# A nanobody against a Flavobacteriia VOC family protein

A tryptophan on a loop near the N terminus is the landmark of this site on the target, a VOC family protein from Flavobacteriia. Beside it run strands bearing leucines, an isoleucine, a glutamate and an arginine. The binder is a 124-residue nanobody, numbered sequentially along its chain.

Target sequence: MAHLPAWIEIPVTDLDRAENFYSSIMGIEFRRINLGNGLILSLFPTKPNEVGGALACLPSHYHPGETGPLVYLNTESVEACINLVEDAGGVVIVPLTQISEERGYMAVFRDSEGNRVGIMGSM

Starting nanobody: QVQLVESGGGLVQPGGSLRLSCAASGFTLSSYNVGWFRQDPGKEREFVAALFRLYNAAAYADSVKGRFTISRDNAKNTLYLQMNNPKPEDTAVYYCARRRGFGPQVEVEFYDYWGQGTQVTVSS

Modelled complex:
């Protein structure tokens, strides 16, 4: 069954800062792809059967901000992730919140670039 | 049925040039992310270049940037790799590949149709 979202881009103004932020809170490594039109993408690690995404840097086209769609990223532990957000340079907006015993937890933060981003996971 | 057939490989002198072709059948080449990979014996396939539909742009491995150019001819449904100023370390079997989907990932596991490969040997 196909997922409704097909691809996700998070706008950033400083790729090094944004990579450090997401790596710190989620324990992930990025791969950069420099496109010839000036767009640089830092790819979230994903498998071929998963919805993928990237941090996207092209100042004329990608503008971080806390308005617009709210994307929730998967994480193993929402608690571990949200507890690292402020030390990594973000701001906690919605703290650790249990959705239900079966559905797990969520939180919302402002990332290093100023975007509003959510996380979800079983813990 | 989907097929990718590479041609144009062979022996080339350092500083020369060689153009690889990949004839696609069973699908419209311009509707997919497509690319070139290469492989030394006993090693994993590595990314060389790709065309990305979503961004209407190309990306290159650092080791070939400025020397290799990926392109396509939609009328012939054919993908190309122009190899200028090849070096001995460019010696490899070169593969044409198609990605299902439109993401810009260049890892081998995102590509699910492959040609048979064509050998390029750069003399030392």
């Amino acid at each position: 069954m196909a997922h409704l979202p097909a691809w996700i881009e998070i706008p950033v103004t400083d790729l090094d800062r944004a990579e450090n932020f997401y790596s710190s809170i989620m324990g992930i490594e990025f791969r950069r792809i420099n496109l010839g039109n000036g767009l640089i993408l830092s790819l979230f690690p994903t498998k071929p059967n998963e919805v993928g995404g990237a941090l996207a840097c092209l100042p004329s086209h990608y503008h971080p901000g806390e308005t617009g769609p709210l994307v929730y990223l998967n994480t193993e532990s929402v608690e571990a992730c949200i507890n690292l957000v402020e030390d990594a340079g973000g701001v906690v907006i919605v703290p650790l919140t249990q959705i239900s015993e079966e559905r797990g937890y969520m939180a919302v933060f402002r990332d290093s670039e100023g975007n509003r981003v959510g996380i979800m996971g079983s813990m | 049925q989907v097929q990718l057939v590479e041609s144009g490989g062979g022996l080339v002198q350092p500083g020369g040039s060689l153009r690889l072709s990949c004839a696609a059948s069973g699908f419209t080449l311009s509707s997919y992310n497509v690319g070139w990979f290469r492989q030394d014996p006993g090693k994993e396939r590595e990314f060389v270049a790709a065309l990305f539909r979503l961004y209407n742009a190309a990306a290159y491995a650092d080791s070939v940037k400025g020397r290799f150019t990926i392109s396509r001819d939609n009328a012939k449904n054919t993908l190309y790799l122009q190899m200028n100023n090849p070096k001995p370390e460019d010696t490899a079997v070169y593969y044409c590949a198609r990605r299902r989907g439109f993401g810009p990932q260049v890892e081998v596991e995102f590509y699910d149709y492959w040609g048979q490969g064509t050998q390029v040997t750069v003399s030392s």

All structures and outcomes here are computed rather than measured, with each mutation's effect inferred from a predicted complex.

The nanobody's CDR2 lies against target L35 and reaches W7 and E9, while CDR3 spreads from W7 to R31 and the loop carrying T46, K47 and P48. Mutations are always in the binder. Each mutant is built on the baseline, the best design so far, and compared with it.

## CDR2 and CDR3 around target W7 and L35

We begin with A59S, F102P and Q105R. A59 grazes target I33, N34 and L35, F102 rests on A6 and W7, and Q105 lies against W7 and L43 while hydrogen bonding to T46. In this mutant, the binder's predicted hold is weaker. No reliable pose emerges, so there are no new contacts to read. An arginine at 105 might be repelled by target R31, but its effect is not isolated.

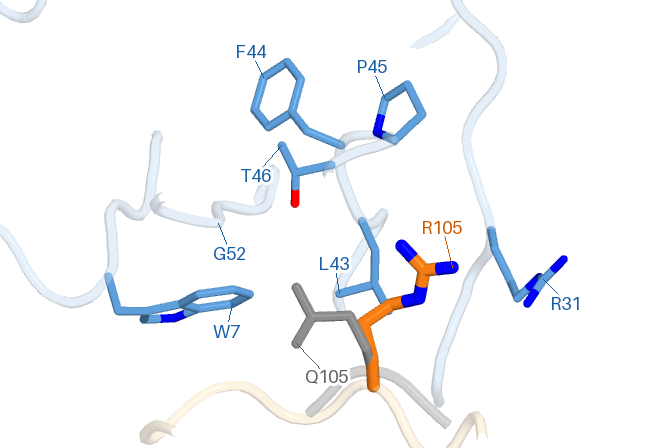
Q105R near target W7, R31, L43 and T46, with the old side chain gray, the new one orange and target residues blue. Throughout, dashed lines are the polar contacts of just the one model drawn; a bond that most other predictions lack is treated as absent in the text.

Next come A58L, A59D and F102W. The alanines only brush the stretch around target L35, and F102 covers A6 and W7. This mutant is predicted to bind far less tightly than the baseline. Its placement is uncertain; all three side chains grow, so crowding is one possibility.

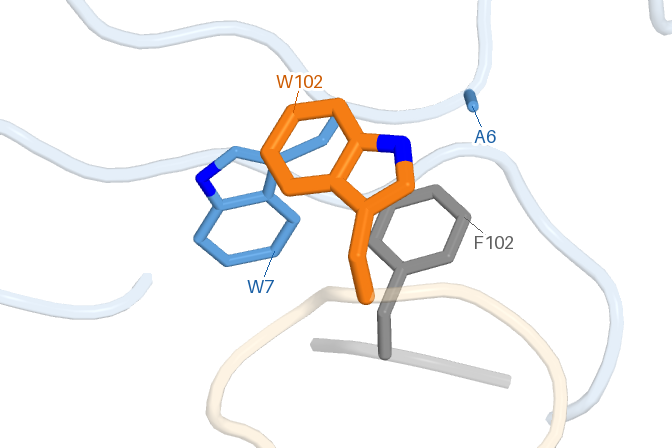
F102W beside target A6 and W7.

F52L, A58Y and Q105W alter the phenylalanine on target L35, the alanine skimming N34 to G36, and the glutamine bonded to T46. With these, the binder is expected to bind less avidly. The model finds no convincing arrangement, perhaps because the new rings at 58 and 105 are hard to accommodate.

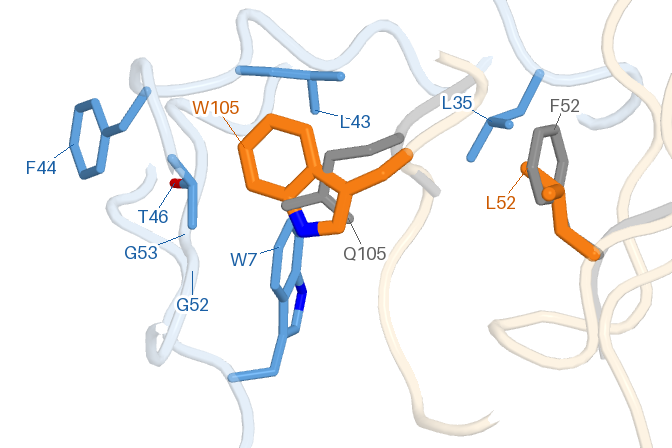
Q105W and F52L with target W7, L35, L43 and T46.

P104R and E107N replace a proline seated on target W7 and L41 and a glutamate salt-bridged to R31. The computed hold is much weaker, and the pose is unresolved. Plausibly, a charged arginine suits the proline's hydrophobic seat poorly, and asparagine cannot keep the ion pair.

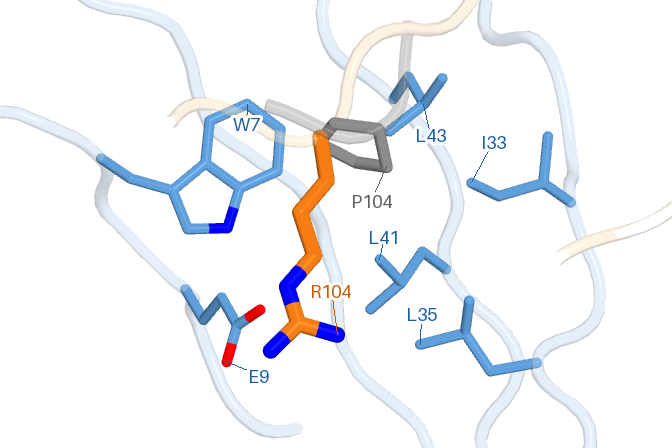
P104R among target W7, I33, L35, L41 and L43.

F52K and F110D put charges in place of the rings on target L35 and on K47 and P48, respectively. The mutant is predicted to bind much less tightly. No trustworthy complex forms, and I suspect the loss of nonpolar cover at one or both spots.

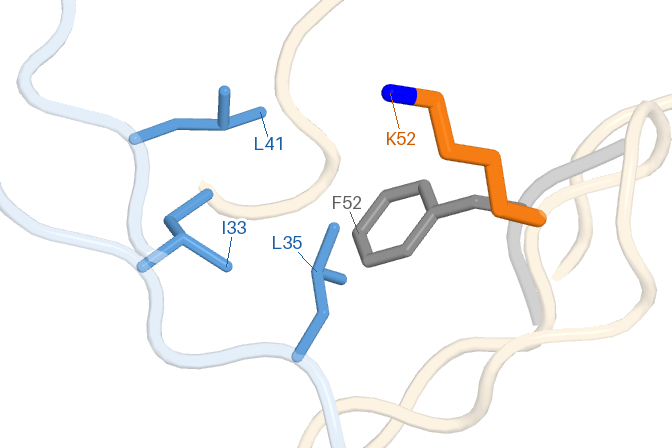
F52K, laid onto the baseline pose, near target I33, L35 and L41.

L54W and Y55I change neighbors in CDR2. L54 hardly reaches target W7, whereas Y55 hydrogen bonds to W7 and E9 and nestles against E9, L35, L39 and L41. Predicted binding falls sharply, with no dependable pose. Isoleucine lacks tyrosine's reach and hydroxyl, a likely cost, though the bulk at 54 may also matter.

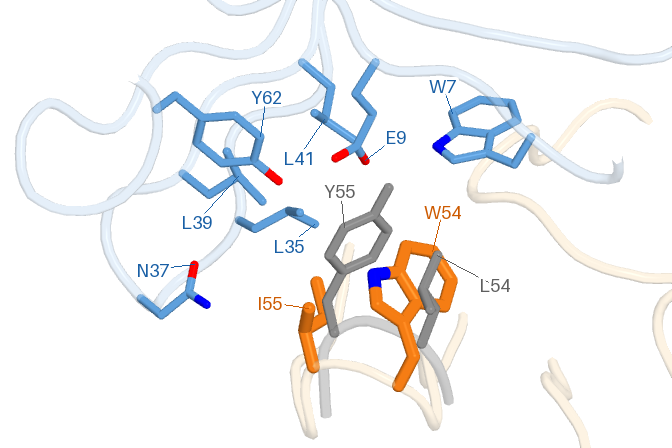
Y55I and L54W with target W7, E9, L35, L39 and L41.

## CDR3 from target W7 to the T46 loop

F102Y and P104I modify the ring on target A6 and W7 and the proline on W7 and L41. The modelled hold is weaker, and the binder cannot be placed with confidence. Isoleucine keeps 104 hydrophobic, so proline's shape or backbone restraint may count, unless the added hydroxyl at 102 is responsible.

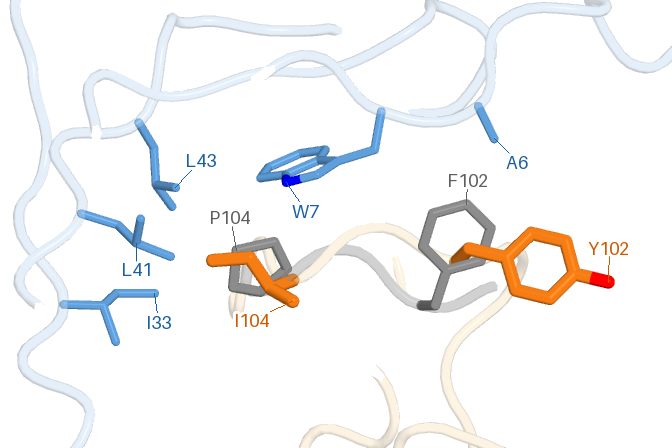
P104I and F102Y near target A6, W7 and L41.

F102P returns, now with Q105E. Again F102 starts on target A6 and W7, and Q105 on W7, L43 and T46. This mutant is predicted to bind more tightly and becomes the baseline, carrying both mutations forward.

P102 keeps only A6. E105 stays against W7 and L43 but gives up the T46 hydrogen bond, while P104 gains I33 and L43. The new proline may settle the loop so that P104 sits better. Since F102P also appeared with A59S and Q105R, that earlier loss evidently depended on its partners.

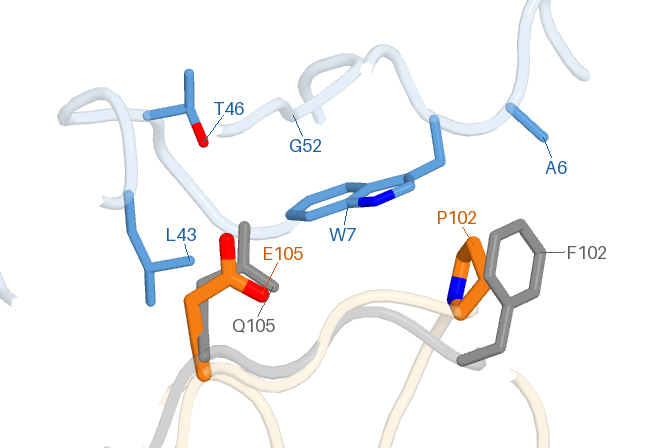
Q105E and F102P with target A6, W7, L43 and T46.

G103R and F110Y alter a glycine that just skims target W7 and the phenylalanine on K47 and P48. With this pair, the binder is expected to bind less avidly.

R103 lies on W7 and hydrogen bonds to the target's E50 backbone. Y110 keeps the old packing and adds hydrogen bonds to T46. Binder A58 bonds to the G36 backbone, and V106 settles on R31 and I33. However, P102 leaves A6, and P104 loses I33 and L43. The added contacts may not repay the packing surrendered.

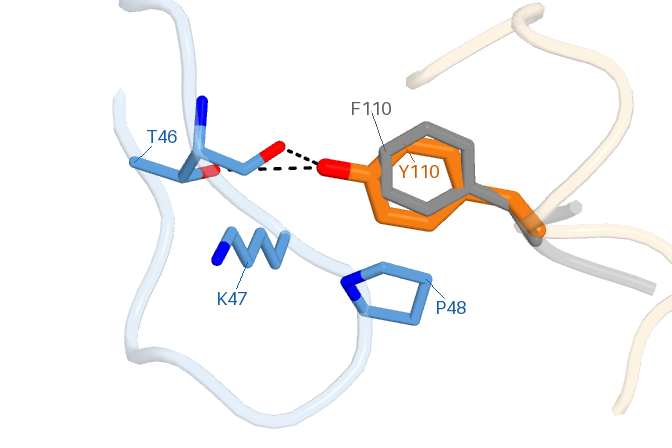
F110Y beside target T46, K47 and P48.

## Target R31 and its neighbors

E107I is paired with F110Y. In this baseline E107 forms a salt bridge with target R31, and F110 rests on K47 and P48. The predicted hold is far weaker, without a credible pose. Removing the acid facing R31 could be costly here, although F110Y is also a suspect.

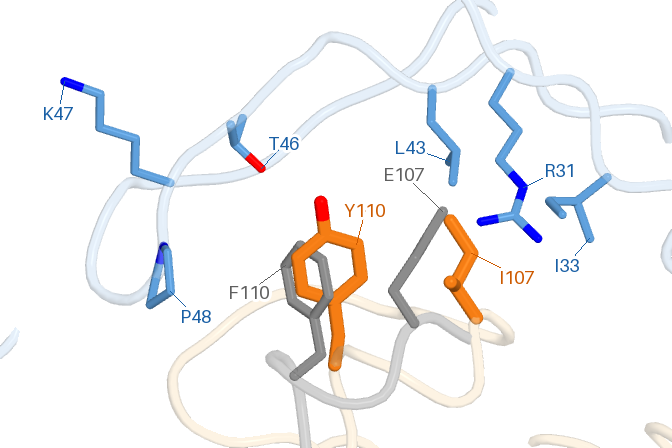
F110Y and E107I with target R31, T46, K47 and P48.

R100D with E107I replaces an arginine leaning on target P48 and that same bridging glutamate. This mutant is predicted to bind far less tightly, and its pose is again uncertain. The shared loss of the R31 bridge is a reasonable explanation, though reversing the charge at 100 may contribute.

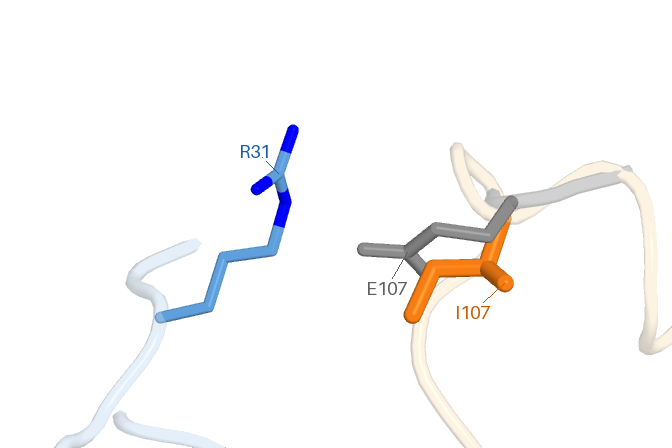
E107I, laid onto the baseline pose, beside target R31.

A59K, R99Q and G103R change three residues with little direct involvement. A59 grazes target I33 and N34, R99 has no persistent contact, and G103 brushes W7. With these, the binder is expected to bind more avidly, and all three enter the baseline.

R103 now stretches across target W7 and L43, hydrogen bonding to T46 and the F44 backbone. It comes close to the like charge of R31, but binder E105 now forms a salt bridge with R31, which may offset that repulsion. K59 only grazes N34, and Q99 makes no lasting contact. Some packing goes: Y55 on E9, P102 on A6 and P104 on I33. Arginine's nonpolar stem and hydrogen-bonding tip seem suited to this spot, yet G103R lost ground alongside F110Y, so it cannot take sole credit.

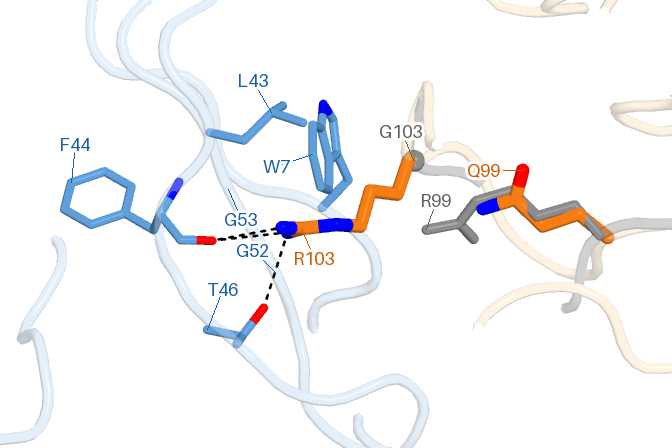
G103R and R99Q, with target W7, L43, F44 and T46.

## The target's E9 pocket and P48 edge

Y55F and R103K look conservative. Y55 hydrogen bonds to target W7 and E9 amid the leucines, and R103 spans W7, L43, F44 and T46. The computed hold is much weaker, with no secure pose. Phenylalanine lacks the hydroxyl and lysine the guanidinium group, so specific hydrogen bonds probably matter at one or both positions.

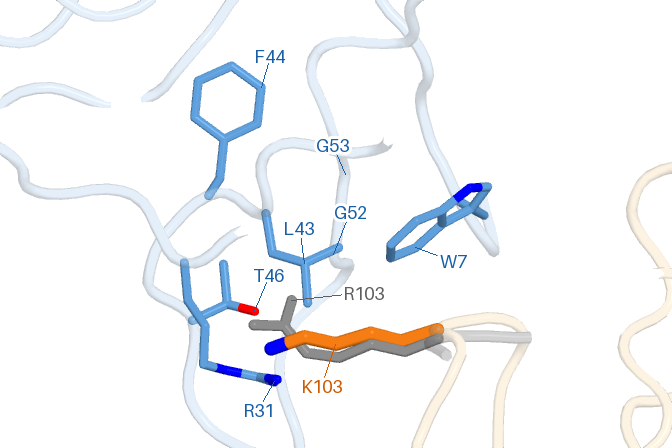
R103K near target W7, R31, L43, F44 and T46.

L54V and F110I introduce beta-branched side chains where L54 brushes target W7 and E9 and F110 covers K47 and P48. The mutant is predicted to bind far less tightly and finds no well-defined placement. A flat ring may suit the target's proline better than an aliphatic group does, though L54V clouds the comparison.

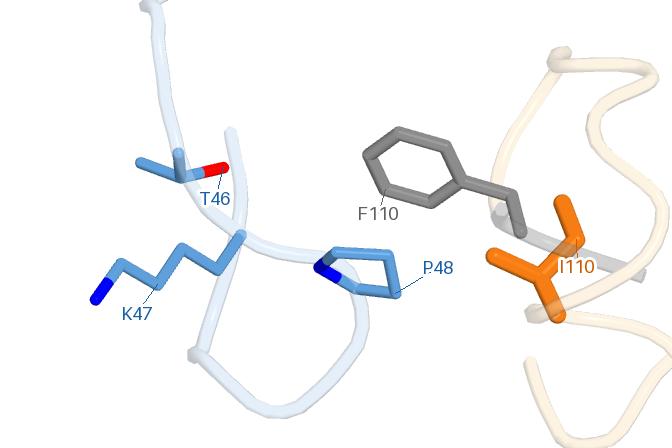
F110I beside target T46, K47 and P48.

Y55R, V106T and F110L replace the tyrosine bonded to target W7 and E9, a valine now only skimming R31 and I33, and the ring on K47 and P48. Expected binding drops steeply, and the pose is unreliable. Arginine could in principle pair with E9, but the surrounding leucines probably favor a ring, and the ring at 110 is gone too.

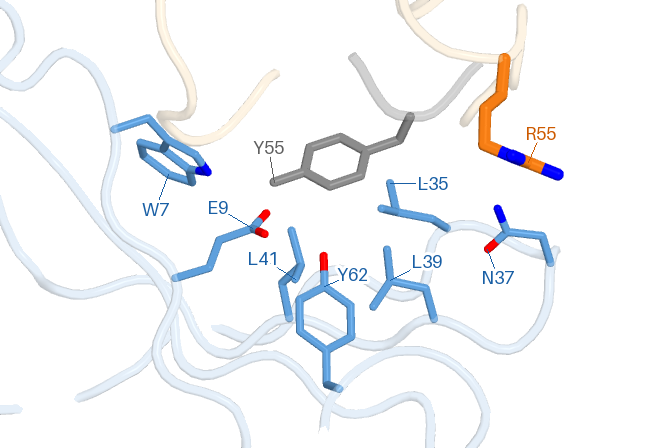
Y55R, laid onto the baseline pose, among target W7, E9, L35, L39 and L41.

## The target strand from R31 to L35

F52L and K59P alter the ring on target L35 and the lysine grazing N34. The predicted hold is about the same, so the baseline stays.

L52 scarcely reaches L35, while P59 settles on I33. Binder Y55 regains packing on E9, and E105 on W7, which P102 leaves. R103 moves away from R31 and L43 and bonds to the E50 backbone. Gains and losses may simply cancel, and a ring at 52 seems dispensable in this setting.

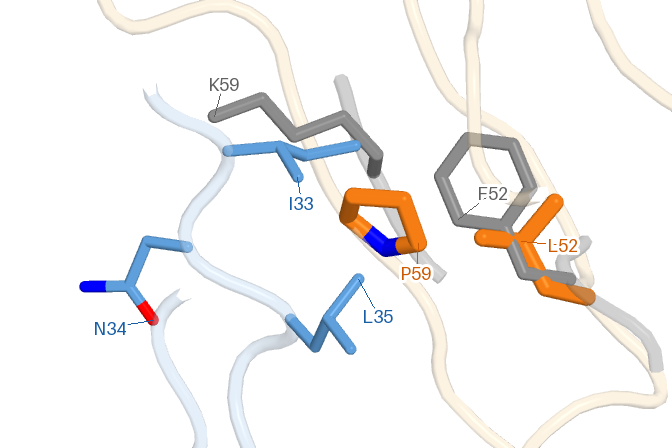
K59P and F52L along target I33, N34 and L35.

L54R and E105Q change the leucine skimming target W7 and E9 and the glutamate paired with R31. This mutant is predicted to bind far less tightly.

R54 gains a salt bridge with E9, while Q105 keeps only a hydrogen bond to R31. Binder K59 gains I33, and Y55 a backbone bond to N37. R103 shifts away from R31, losing L43 and the F44 backbone and bonding to the K47 backbone instead. Neutralizing 105 may unseat R103, or R54 may disturb the fit; either way, the new salt bridge does not compensate.

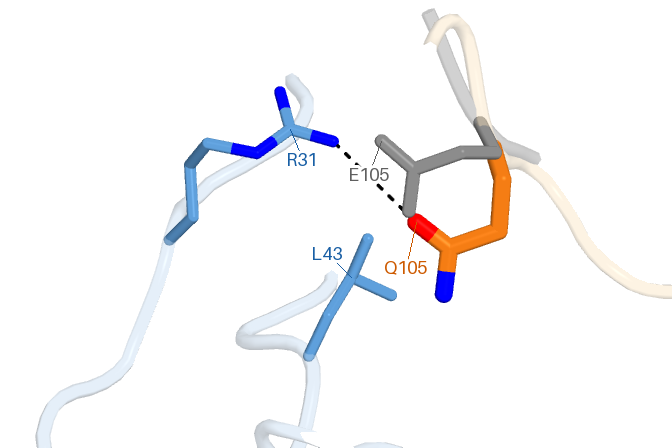
E105Q beside target R31 and L43.

E107I now comes with D112P. By this point E107 only brushes target R31, and D112 has no persistent target contact. With this pair, the binder is expected to bind more avidly, and both mutations are kept.

I107 likewise just brushes R31, and P112 makes no lasting contact. The gains lie elsewhere, as binder F52 adds I33 and P104 adds L35. E107I accompanied large predicted losses while E107 held the R31 bridge, so E105 taking over that job may have freed the position. Proline at 112 might stiffen CDR3, but local contacts do not explain the improvement.

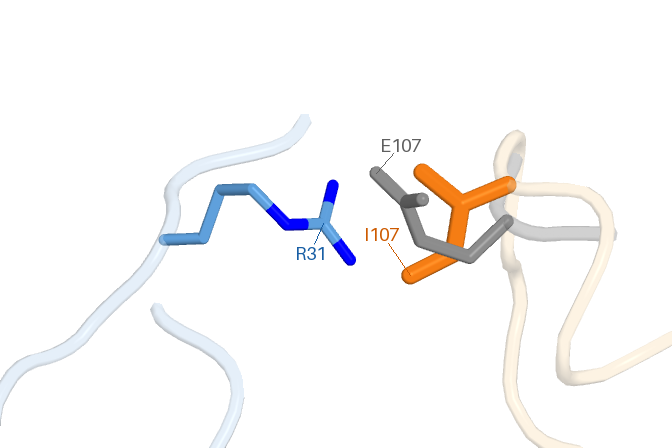
E107I beside target R31.

## What this target wants

That mutant is the best overall, with a confidently modelled interface and far stronger predicted binding than the start. It carries A59K, R99Q, F102P, G103R, P104 unchanged, Q105E, E107I and D112P.

Final nanobody: QVQLVESGGGLVQPGGSLRLSCAASGFTLSSYNVGWFRQDPGKEREFVAALFRLYNAAKYADSVKGRFTISRDNAKNTLYLQMNNPKPEDTAVYYCARQRGPRPEVIVEFYPYWGQGTQVTVSS

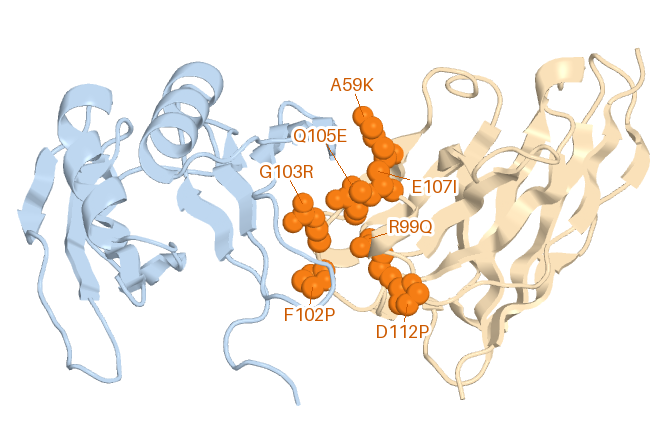
The final complex, with the target pale blue, the binder pale orange and side chains that differ from the start as orange spheres.

Every mutant combines mutations, so preferences at single positions remain inferences. The predictions favor close nonpolar cover of target W7 and the neighboring leucines. Binder P104 is central, touching W7, L35, L41 and L43, with P102 and L54 also on W7. Binder F52 and A57 cover L35; leucine can serve at 52 alongside P59.

Polar groups are favored where they meet particular partners. These include tyrosine at 55, bonding to target W7 and E9 among the leucines, and arginine at 103, reaching T46 and the F44 backbone. An acid should face target R31, supplied here by E105, after which 107 can apparently be hydrophobic. At the edges, binder K59 bonds to the N34 backbone, and phenylalanine is favored at 110, over K47 and P48.

The predictions argue against replacing binder L54, Y55, P104 or F110, even conservatively where that was tried. They also disfavor bulk at 58, a charge at 52, and leaving target R31 without an acidic partner. Extra hydrogen bonds or salt bridges are not favored when they come at the expense of packing on target L43.